# Building a Nanobody Interface on Bacteriohemerythrin

The target was bacteriohemerythrin from Xanthomonadaceae, a member of a family of oxygen-binding di-iron proteins; the chain used may be one domain of it. The binder was a nanobody of 121 residues, and both chains are numbered sequentially from their first residue.

Target sequence: MAFFEWTPRLSVGIDSVDRQHRLLINYINELDDAVAQGRGSAVLKGMLERLRNYTRVHFAYEEAMFQVYRYEEANDHAHAHHAFVGMIEDCERRHARGENNVGDELLKYLKSWLSDHILIEDKTYAEVLIPRGAR

Starting nanobody sequence: EVQLVESGGGLVQAGGSLRLSCAASGRTDDIYSTGWFRQAPGKERTFVARINKYISSTYYADSVKGRFTISRDNAKNTVYLQMNSLKPEDTAIYYCAAIPLGRGGVEEYYWGQGTQVTVSS

In silico complex, binder last:
């Protein structure tokens, strides 16, 4: 059983956002399994590369959408996005230095991000932007 | 199972301060986000503030920014809401809430019993 499974209740009503959220959930489940088996460090490099791609695609899409539809809280979201990217970069540096608990800490951070970003913040903006035409 | 217990409510004059506490017990390892909501008489429950366990993110409703501060003590599994410069419109029942992340999906919010805050003119 995966740590966290996608259900329709998680949808924000915007297909491309939902796809990126499902992708992140899959990454969290993969890392959770690896950490439980003591393989967090072994999968970490590949995981960080995939998370970087996720941030480029997902954050760029959201920020472009906020610009087009003039979302009032766009700056607060951009701050959260910068913090996430900074965390990824910190994990990359610590992994390169040979620290061996980076995978465990990344997992905790990603679960916190899921709790905040996917479950709360993205639903909030979707409720505002879908009536304005966002898809 | 997680239990949330609020404390620290009471009666205070406008301009005054209160500090609310939310103590969590039980399986708190599944809790990554904890926050405060409030419900004024005859109104819907509305968001006040939220804090994450493992990231240094705090979030505030516009109506409380600059006056309220949320913080946490992970060793005690307790989240605090420091409320300064209180106004009569802050009068409400304040509820602590947490979203656990469980296997198989999103679980329901855990809610505390609520604590009354009354701000007199």

The structures and the binding effects below were all computed, not measured, so whether any of these designs binds in reality is unknown.

The nanobody sat mainly on a helical face of the target that mixes charges: Lys108 and Lys111 are basic, Asp116 and Glu121 acidic, with Ser112 among them. Beside it lies a greasier patch formed by Phe3, Phe4, Leu114 and Leu119. In the starting design, binder Arg50 formed salt bridges with target Asp116 and Glu121, binder Asn52 hydrogen-bonded to Asp116, and binder Ile55 lay against Tyr109 and Ser112. Binder Leu101 reached Phe3, Lys111, Leu114 and Ser115. This design was the first reference, the running best against which each variant was compared.

## 1. Y32D, T34I, G104N

The first variant combined three edits. In CDR1, binder Tyr32 had rested on target Lys111 and Ser112, while Thr34 had no lasting target contact. In CDR3, Gly104 only grazed the target's Ala2, Phe3, Glu5 and Thr7.

It was Y32D, T34I and G104N together whose consequences were computed here: binding was predicted to worsen. The reference stayed unchanged. The model did not settle on a reliable placement for the new side chains, and the old contacts alone do not explain the result.

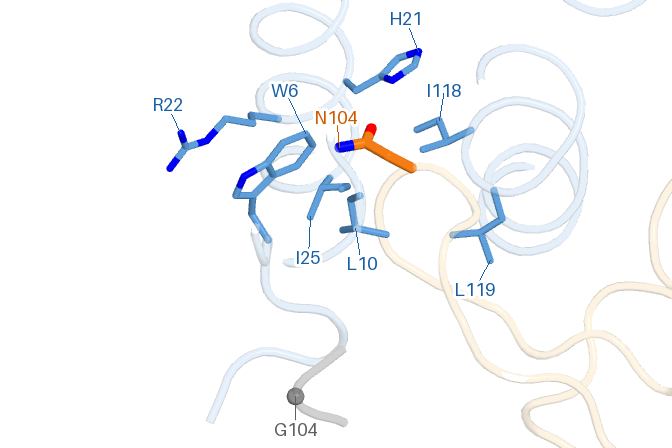
Close-up of G104N, with the old side chain gray, the new one orange and target residues including Trp6, Ile25 and Leu119 blue; the variant is laid onto the earlier design's pose. Only one of the repeated predictions is pictured each time, with dashes for its possible hydrogen bonds; the discussion ignores those that don't recur across predictions.

## 2. Y59V, L101R, R103N

Binder Tyr59, in CDR2, had lain against target Asp116 and Glu121. In CDR3, Leu101 had nestled among Phe3, Lys111, Leu114 and Ser115, and Arg103 had bonded to the backbone of target Met1 and formed a salt bridge with target Asp32.

With Y59V, L101R and R103N evaluated together, the result was a far looser predicted binder than the reference, which was kept. No trustworthy new contacts could be read. One plausible contributor is L101R, which would have put a positive charge where an apolar side chain had met basic Lys111.

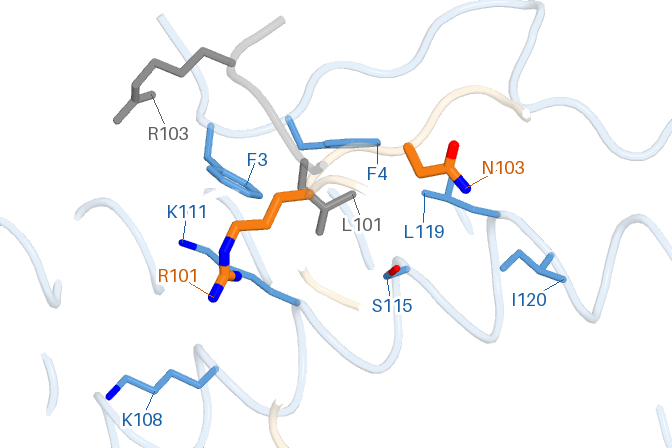
Close-up of L101R and R103N near target Phe3, Phe4, Lys111 and Ser115, with the variant laid onto the earlier design's pose.

## 3. K53R, Y54F

These neighboring edits lay in CDR2. Binder Lys53 had made no steady contact with the target, whereas Tyr54 had sat against target Lys108.

Swapped into the reference, the K53R and Y54F pair was predicted to impair binding, so neither edit was carried forward. Both are conservative: one kept the positive charge, and the other kept the aromatic ring but lost its hydroxyl. The new arrangement was too uncertain to interpret, and the known contacts do not account for the decline.

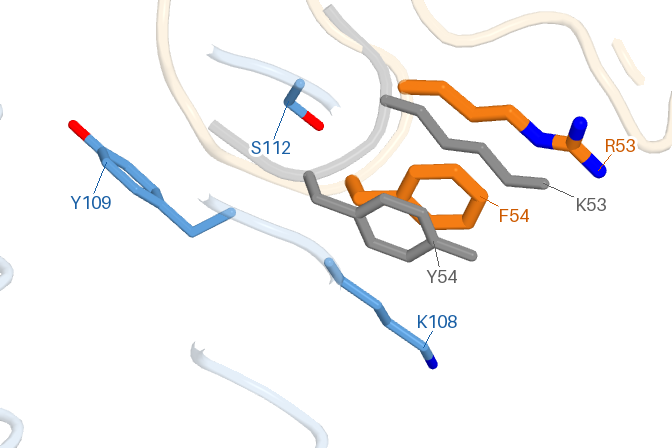
Close-up of Y54F and K53R beside target Lys108, Tyr109 and Ser112.

## 4. Y54R, Y59W, R103K

Three contact residues changed at once. Binder Tyr54 had touched target Lys108, Tyr59 had covered Asp116 and Glu121, and Arg103 had held the Met1 backbone and target Asp32.

Affinity annotation (Y54R, Y59W, R103K): a large predicted decline from the reference, which remained in place. The model gave no dependable view of the replacements. Y54R may have contributed, since it would have brought a second positive charge toward Lys108, but the three effects cannot be separated.

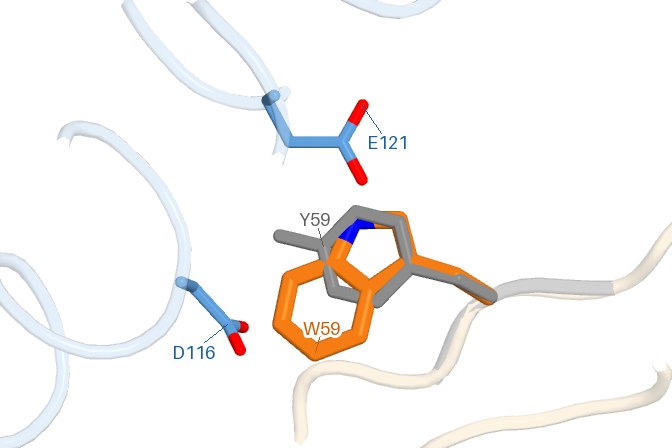
Close-up of Y59W with target Asp116 and Glu121, the variant laid onto the earlier design's pose.

## 5. R50E, Y54L

Binder Arg50 had been the main charged anchor of CDR2, pairing with target Asp116 and Glu121 and resting on Ile120. Tyr54 had again been the residue against target Lys108.

If R50E and Y54L were tested together, the variant would be expected to come out far behind the reference, which was retained. Its new contacts could not be assigned with confidence. The likely problem was the reversal of charge at position 50, which would have set an acidic side chain before two acidic target residues, though the part played by Y54L was not isolated.

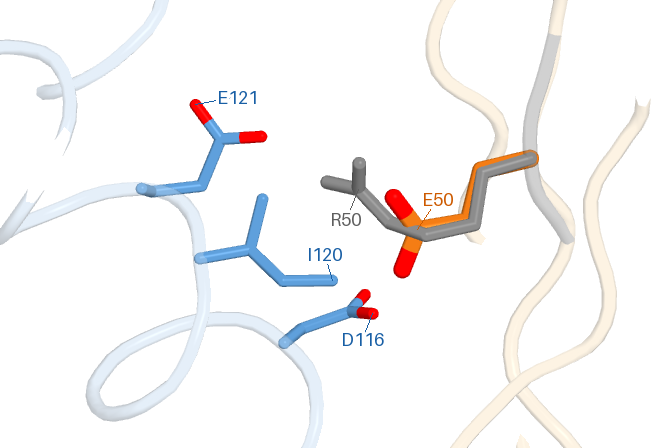
Close-up of R50E facing target Asp116, Ile120 and Glu121, with the variant laid onto the earlier design's pose.

## 6. N52Y, I55V

Binder Asn52 had rested on target Ser112 and Asp116 and hydrogen-bonded to the latter. Ile55, a few residues along CDR2, had covered Tyr109 and Ser112.

It was N52Y with I55V whose consequences were computed here: binding was predicted to worsen sharply, and the reference did not change. The modelled complex was not firm enough to show what replaced the old contacts. A probable factor was the exchange of a small amide for a bulky aromatic ring at position 52.

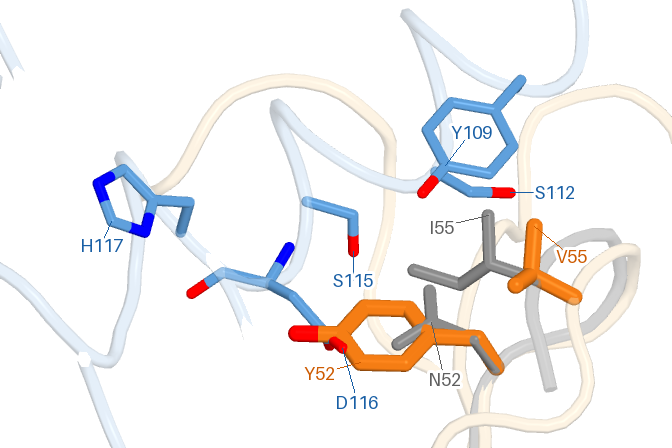
Close-up of N52Y and I55V near target Tyr109, Ser112, Asp116 and His117, with the variant laid onto the earlier design's pose.

## 7. Y32F, I99F, G102V

Binder Tyr32 had lain on target Lys111 and Ser112. The two CDR3 positions were more peripheral: Ile99 had brushed Ile120, and Gly102 had come only lightly near Phe3 and Phe4.

With Y32F, I99F and G102V evaluated together, the result was a looser predicted binder than the reference, so all three edits were dropped. The final placement of the side chains was unclear. Added bulk at positions 99 and 102 may have been hard to accommodate, but the contacts do not settle the matter.

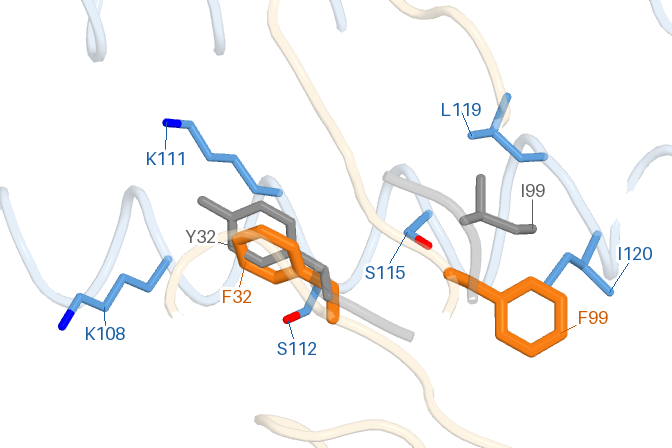
Close-up of Y32F and I99F near target Lys111, Ser112, Leu119 and Ile120.

## 8. I55V, S57V, G104K

Binder Ile55 had covered target Tyr109 and Ser112. Ser57 had made only a light approach to Asp116, and Gly104 had skimmed Ala2, Phe3, Glu5 and Thr7.

Swapped into the reference, the I55V, S57V and G104K combination was predicted to impair binding, and the reference stood. No dependable contacts emerged for the new residues. I55V would have trimmed an apolar side chain that was in use, a possible but unisolated cause.

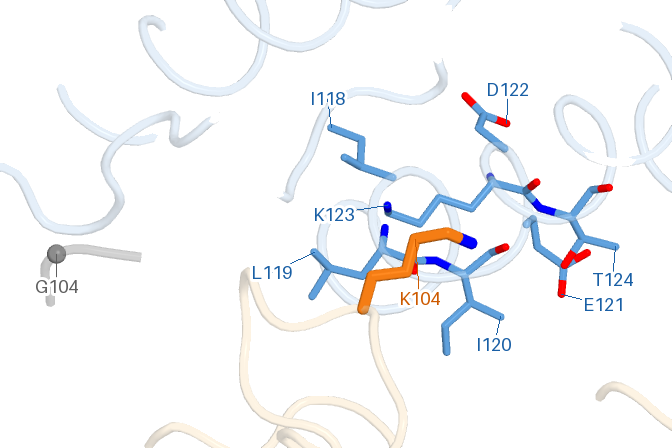
Close-up of G104K near target Leu119, Ile120, Glu121 and Lys123, with the variant laid onto the earlier design's pose.

## 9. Y32D, S57R, G104N

This variant paired Y32D and G104N with S57R. As before, binder Tyr32 had met target Lys111 and Ser112, Ser57 had lightly approached Asp116, and Gly104 had grazed the target's N-terminal segment.

Affinity annotation (Y32D, S57R, G104N): a predicted improvement over the reference. All three edits were carried forward.

The binder shifted on the target. Binder Asp32 hydrogen-bonded to Ser112, though close to like-charged Asp116, and Arg57 formed a salt bridge with Glu121. Asn104 bonded to the Glu5 backbone through its side chain and to Phe3 and Arg9 through its own backbone, while also resting on Phe4. Tyr54 gained contact with Ser112 and Ile55 with Asp116. In exchange, Ser33 lost its bond to Asp116, and Arg50 lost Ile120 and its salt bridge with Glu121. The opposite charges of Arg57 and Glu121 offer a likely partial reason. The first variant had Y32D and G104N but T34I in place of S57R, so the contrast lies between those two edits, without showing which mattered.

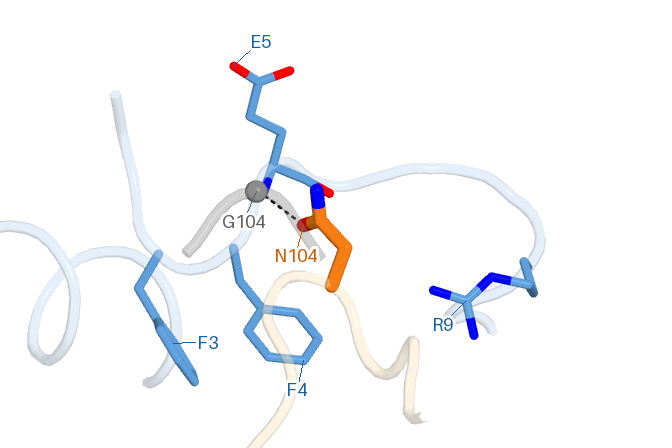
Close-up of G104N near target Phe3, Phe4, Glu5 and Arg9, with the old binder laid onto the new pose.

## 10. I55N, N104D

In the updated reference, binder Ile55 touched target Tyr109, Ser112, Trp113 and Asp116. Asn104 held the N-terminal segment through the contacts just described.

If I55N and N104D were tested together, the variant would be expected to fall far behind the reference, which was kept. Its new contacts remained unresolved. I55N probably hurt by placing a polar side chain where an apolar one had met Tyr109 and Trp113; the share owed to N104D is unknown.

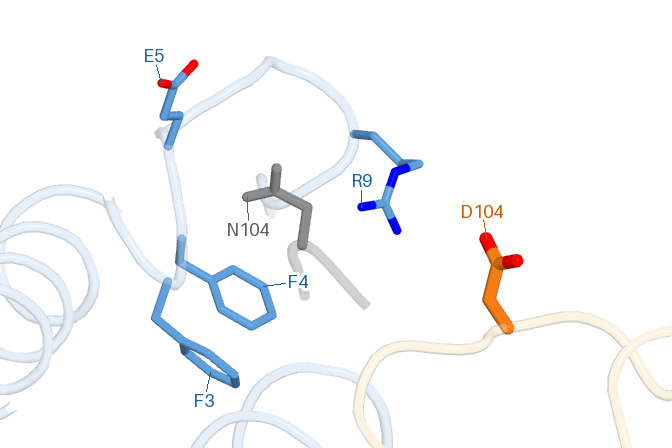
Close-up of N104D near target Phe3, Phe4, Glu5 and Arg9, with the variant laid onto the earlier design's pose.

## 11. N52D, Y59F, R103S

Binder Asn52 had hydrogen-bonded to target Ser112 and Asp116. Tyr59 had bonded to Asp116 and Glu121, and Arg103 had reached the Ala2 backbone and lain against Phe3.

It was N52D, Y59F and R103S whose consequences were computed here: binding was predicted to worsen greatly. The reference was unchanged, and the model offered no reliable replacement contacts. N52D would have introduced a negative charge beside Asp116, a likely penalty, although the other two edits also altered contact residues.

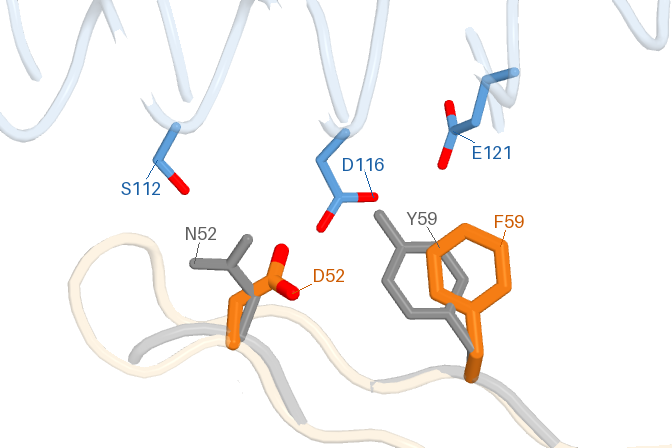
Close-up of Y59F and N52D near target Ser112, Asp116 and Glu121, with the variant laid onto the earlier design's pose.

## 12. Y54W, Y59R, L101I

Binder Tyr54 had rested on target Lys108 and Ser112, Tyr59 had bonded to Asp116 and Glu121, and Leu101 had covered Lys111 and Ser112.

With Y54W, Y59R and L101I evaluated together, the result was a far looser predicted binder than the reference, which was retained. The new side chains had no settled positions. Y59R offered a charge opposite to those of Asp116 and Glu121, so simple charge matching does not explain the outcome, and the contacts give no clear alternative.

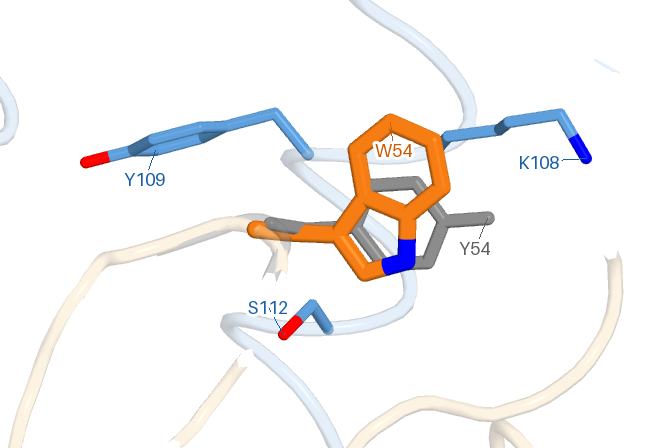
Close-up of Y54W near target Lys108, Tyr109 and Ser112.

## 13. Y54V, G105L

Binder Tyr54 had lain against target Lys108 and Ser112. Gly105, in CDR3, had only skirted Phe4, Arg9 and Leu119.

Swapped into the reference, the Y54V and G105L pair was predicted to improve binding, and both edits were carried forward.

Binder Val54 kept Lys108 and Ser112 and added Tyr109, while Leu105 rested on Arg9. There were costs: Arg103 lost the Ala2 backbone and Phe3, and Asn104 lost Phe4. A compact apolar side chain at 54 appears to suit this spot, but the contribution of G105L was not separated from it.

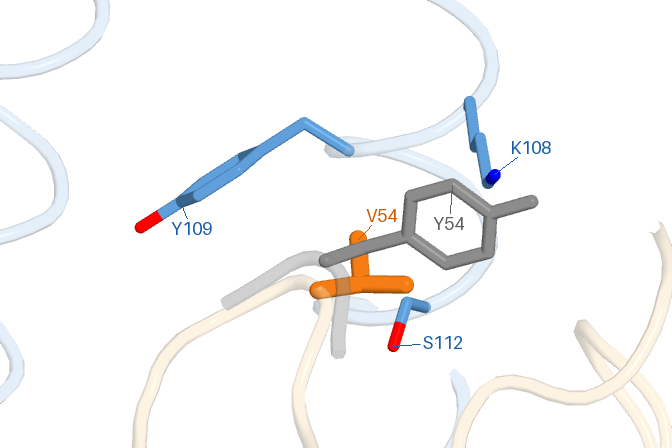
Close-up of Y54V near target Lys108, Tyr109 and Ser112.

## 14. I55L, L101K

Binder Ile55 had met target Tyr109, Ser112, Trp113 and Asp116. Leu101 had settled over Lys108, Lys111 and Ser112.

Affinity annotation (I55L, L101K): a large predicted decline from the reference, which stayed as it was. No firm arrangement was found for the new residues. The likelier culprit was L101K, whose positive charge would have faced two target lysines, but I55L cannot be cleared.

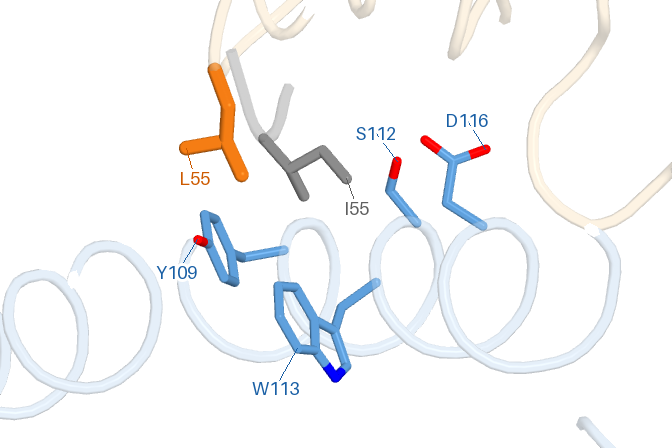
Close-up of I55L near target Tyr109, Ser112, Trp113 and Asp116, with the variant laid onto the earlier design's pose.

## 15. N52G, L101F, N104I

Binder Asn52 had hydrogen-bonded to target Ser112 and Asp116, and Leu101 had covered Lys108, Lys111 and Ser112. Asn104 now bonded to the Ser115 backbone and rested on Leu119.

If N52G, L101F and N104I were tested together, the variant would be expected to come out far behind the reference, so none was adopted. The computed complex left the new contacts undefined. N52G and N104I would both have removed side chains able to hydrogen-bond, a reasonable but unseparated explanation.

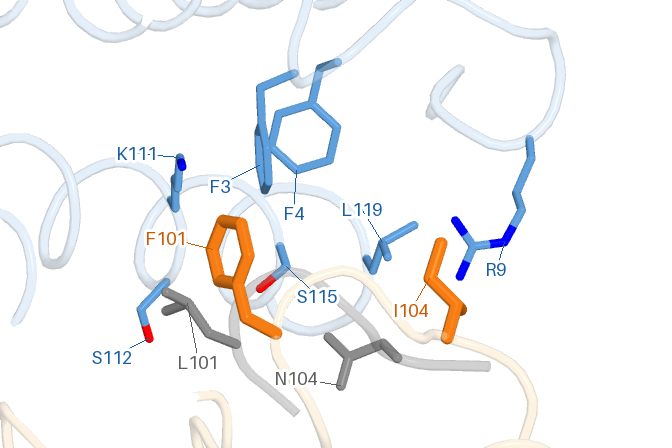
Close-up of L101F and N104I near target Phe4, Lys111, Ser115 and Leu119, with the variant laid onto the earlier design's pose.

## 16. N52Y, I55V, L101F

Binder Asn52 had bonded to target Ser112 and Asp116, Ile55 had touched Tyr109, Ser112, Trp113 and Asp116, and Leu101 had lain over Lys108, Lys111 and Ser112.

It was N52Y, I55V and L101F whose consequences were computed here: binding was predicted to worsen by a wide margin. The reference remained. New contacts could not be read with confidence. As in the earlier N52Y and I55V pair, losing the small amide at 52 may have contributed.

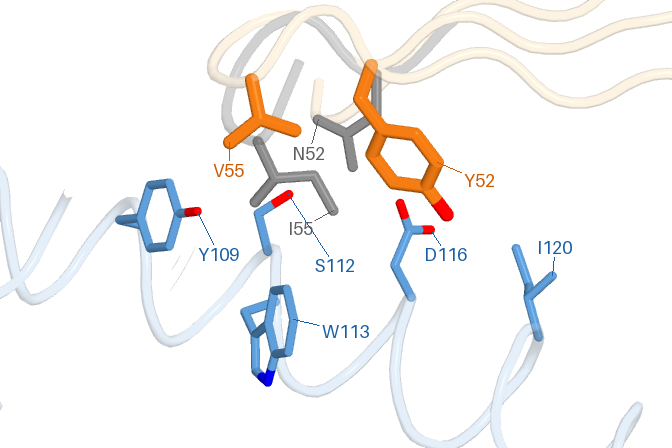
Close-up of N52Y and I55V near target Tyr109, Ser112, Trp113 and Asp116, with the variant laid onto the earlier design's pose.

## 17. V54Y, N104G

Here V54Y restored the starting residue at position 54. Binder Val54 had touched target Lys108, Tyr109 and Ser112, while Asn104 had bonded to the Ser115 backbone and rested on Leu119.

With V54Y and N104G evaluated together, the result was a looser predicted binder than the reference, which kept Val54 and Asn104.

Binder Tyr54 retained only Ser112, and Gly104 made just slight contact with Leu119 and Ile120. Ile55 lost Ser112 and Trp113, and Arg57 lost a salt bridge with Asp76. New links from the Arg103 backbone to Ser115 and from Glu107 to Arg9 evidently did not compensate. The reduced contact at 54 and 104 fits the decline.

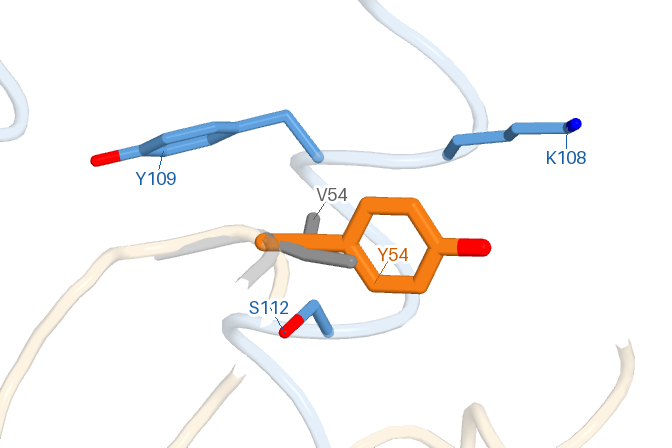
Close-up of V54Y near target Lys108, Tyr109 and Ser112.

## 18. K53L, E107K, E108I

None of the three starting side chains, binder Lys53 in CDR2 or Glu107 and Glu108 in CDR3, had made a steady contact with the target.

Affinity annotation (K53L, E107K, E108I): a large predicted improvement over the reference. All three edits were carried forward.

The binder shifted again, and Lys107 formed a salt bridge with target Asp116. Leu53 and Ile108 still had no steady contact. The Asp29 backbone bonded to Lys108, and Arg57 to the Asp76 backbone. Asp32 again lay near like-charged Asp116, Ile55 and Tyr59 gave up their contact and hydrogen bond to Asp116, respectively, and Leu101 lost Ser112. The opposite charges of Lys107 and Asp116 offer the clearest likely reason, but the edits were not tested apart.

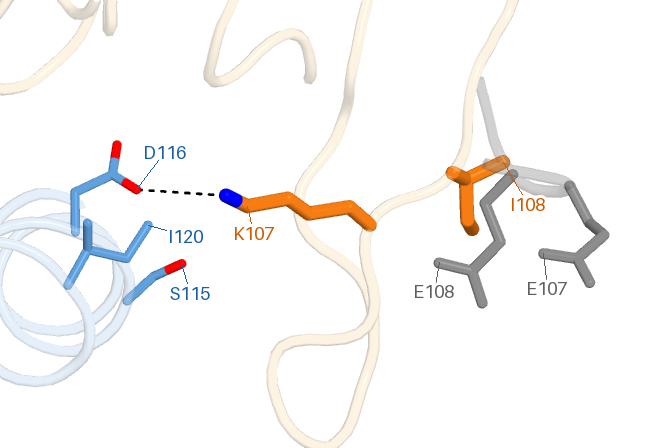
Close-up of E107K and E108I near target Ser115, Asp116 and Ile120, with the old binder laid onto the new pose.

## The best design and what the target wants

The last variant was the best overall, with a large predicted improvement over the starting design. It carried Y32D, K53L, Y54V, S57R, G104N, G105L, E107K and E108I.

Best nanobody sequence: EVQLVESGGGLVQAGGSLRLSCAASGRTDDIDSTGWFRQAPGKERTFVARINLVISRTYYADSVKGRFTISRDNAKNTVYLQMNSLKPEDTAIYYCAAIPLGRNLVKIYYWGQGTQVTVSS

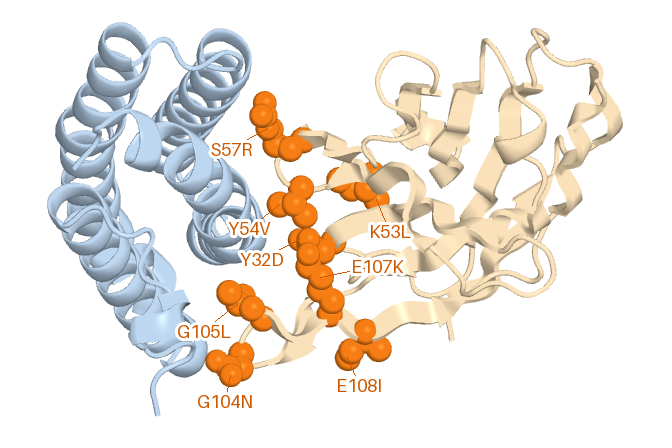
The whole final complex, with the target pale blue, the binder pale orange and the side chains that differ from the start shown as orange spheres.

The predictions favor a binder that answers the target's acidic residues with positive charge. In the best design, Arg50 and Lys107 paired with Asp116, and Arg57 with Asp76 and Glu121. An acidic residue at position 50 is best avoided. Asp32 was tolerated near Asp116, perhaps helped by its bond to Ser112, so the rule is not absolute.

Between those charges, Asn52 suited Ser112 and Asp116; variants with tyrosine, aspartate or glycine there all fell far behind, always alongside other edits. Ile55 is worth keeping against Tyr109, Ser112 and Trp113, since every variant with valine, asparagine or leucine there declined. Position 54 favored compact, apolar valine, though leucine did poorly beside R50E, so being apolar is not enough by itself.

Tyr59 and Leu101 also appear worth preserving: every variant that changed either one fell far behind. Positive charge at 101 is a particular concern near Lys108 and Lys111. Asn104 served better than the alternatives tried in its place, and Leu105 covered Phe3, Phe4, Leu114 and Ser115 in the best design. Because nearly every lesson comes from combined edits, these are preferences to test one at a time, not settled rules.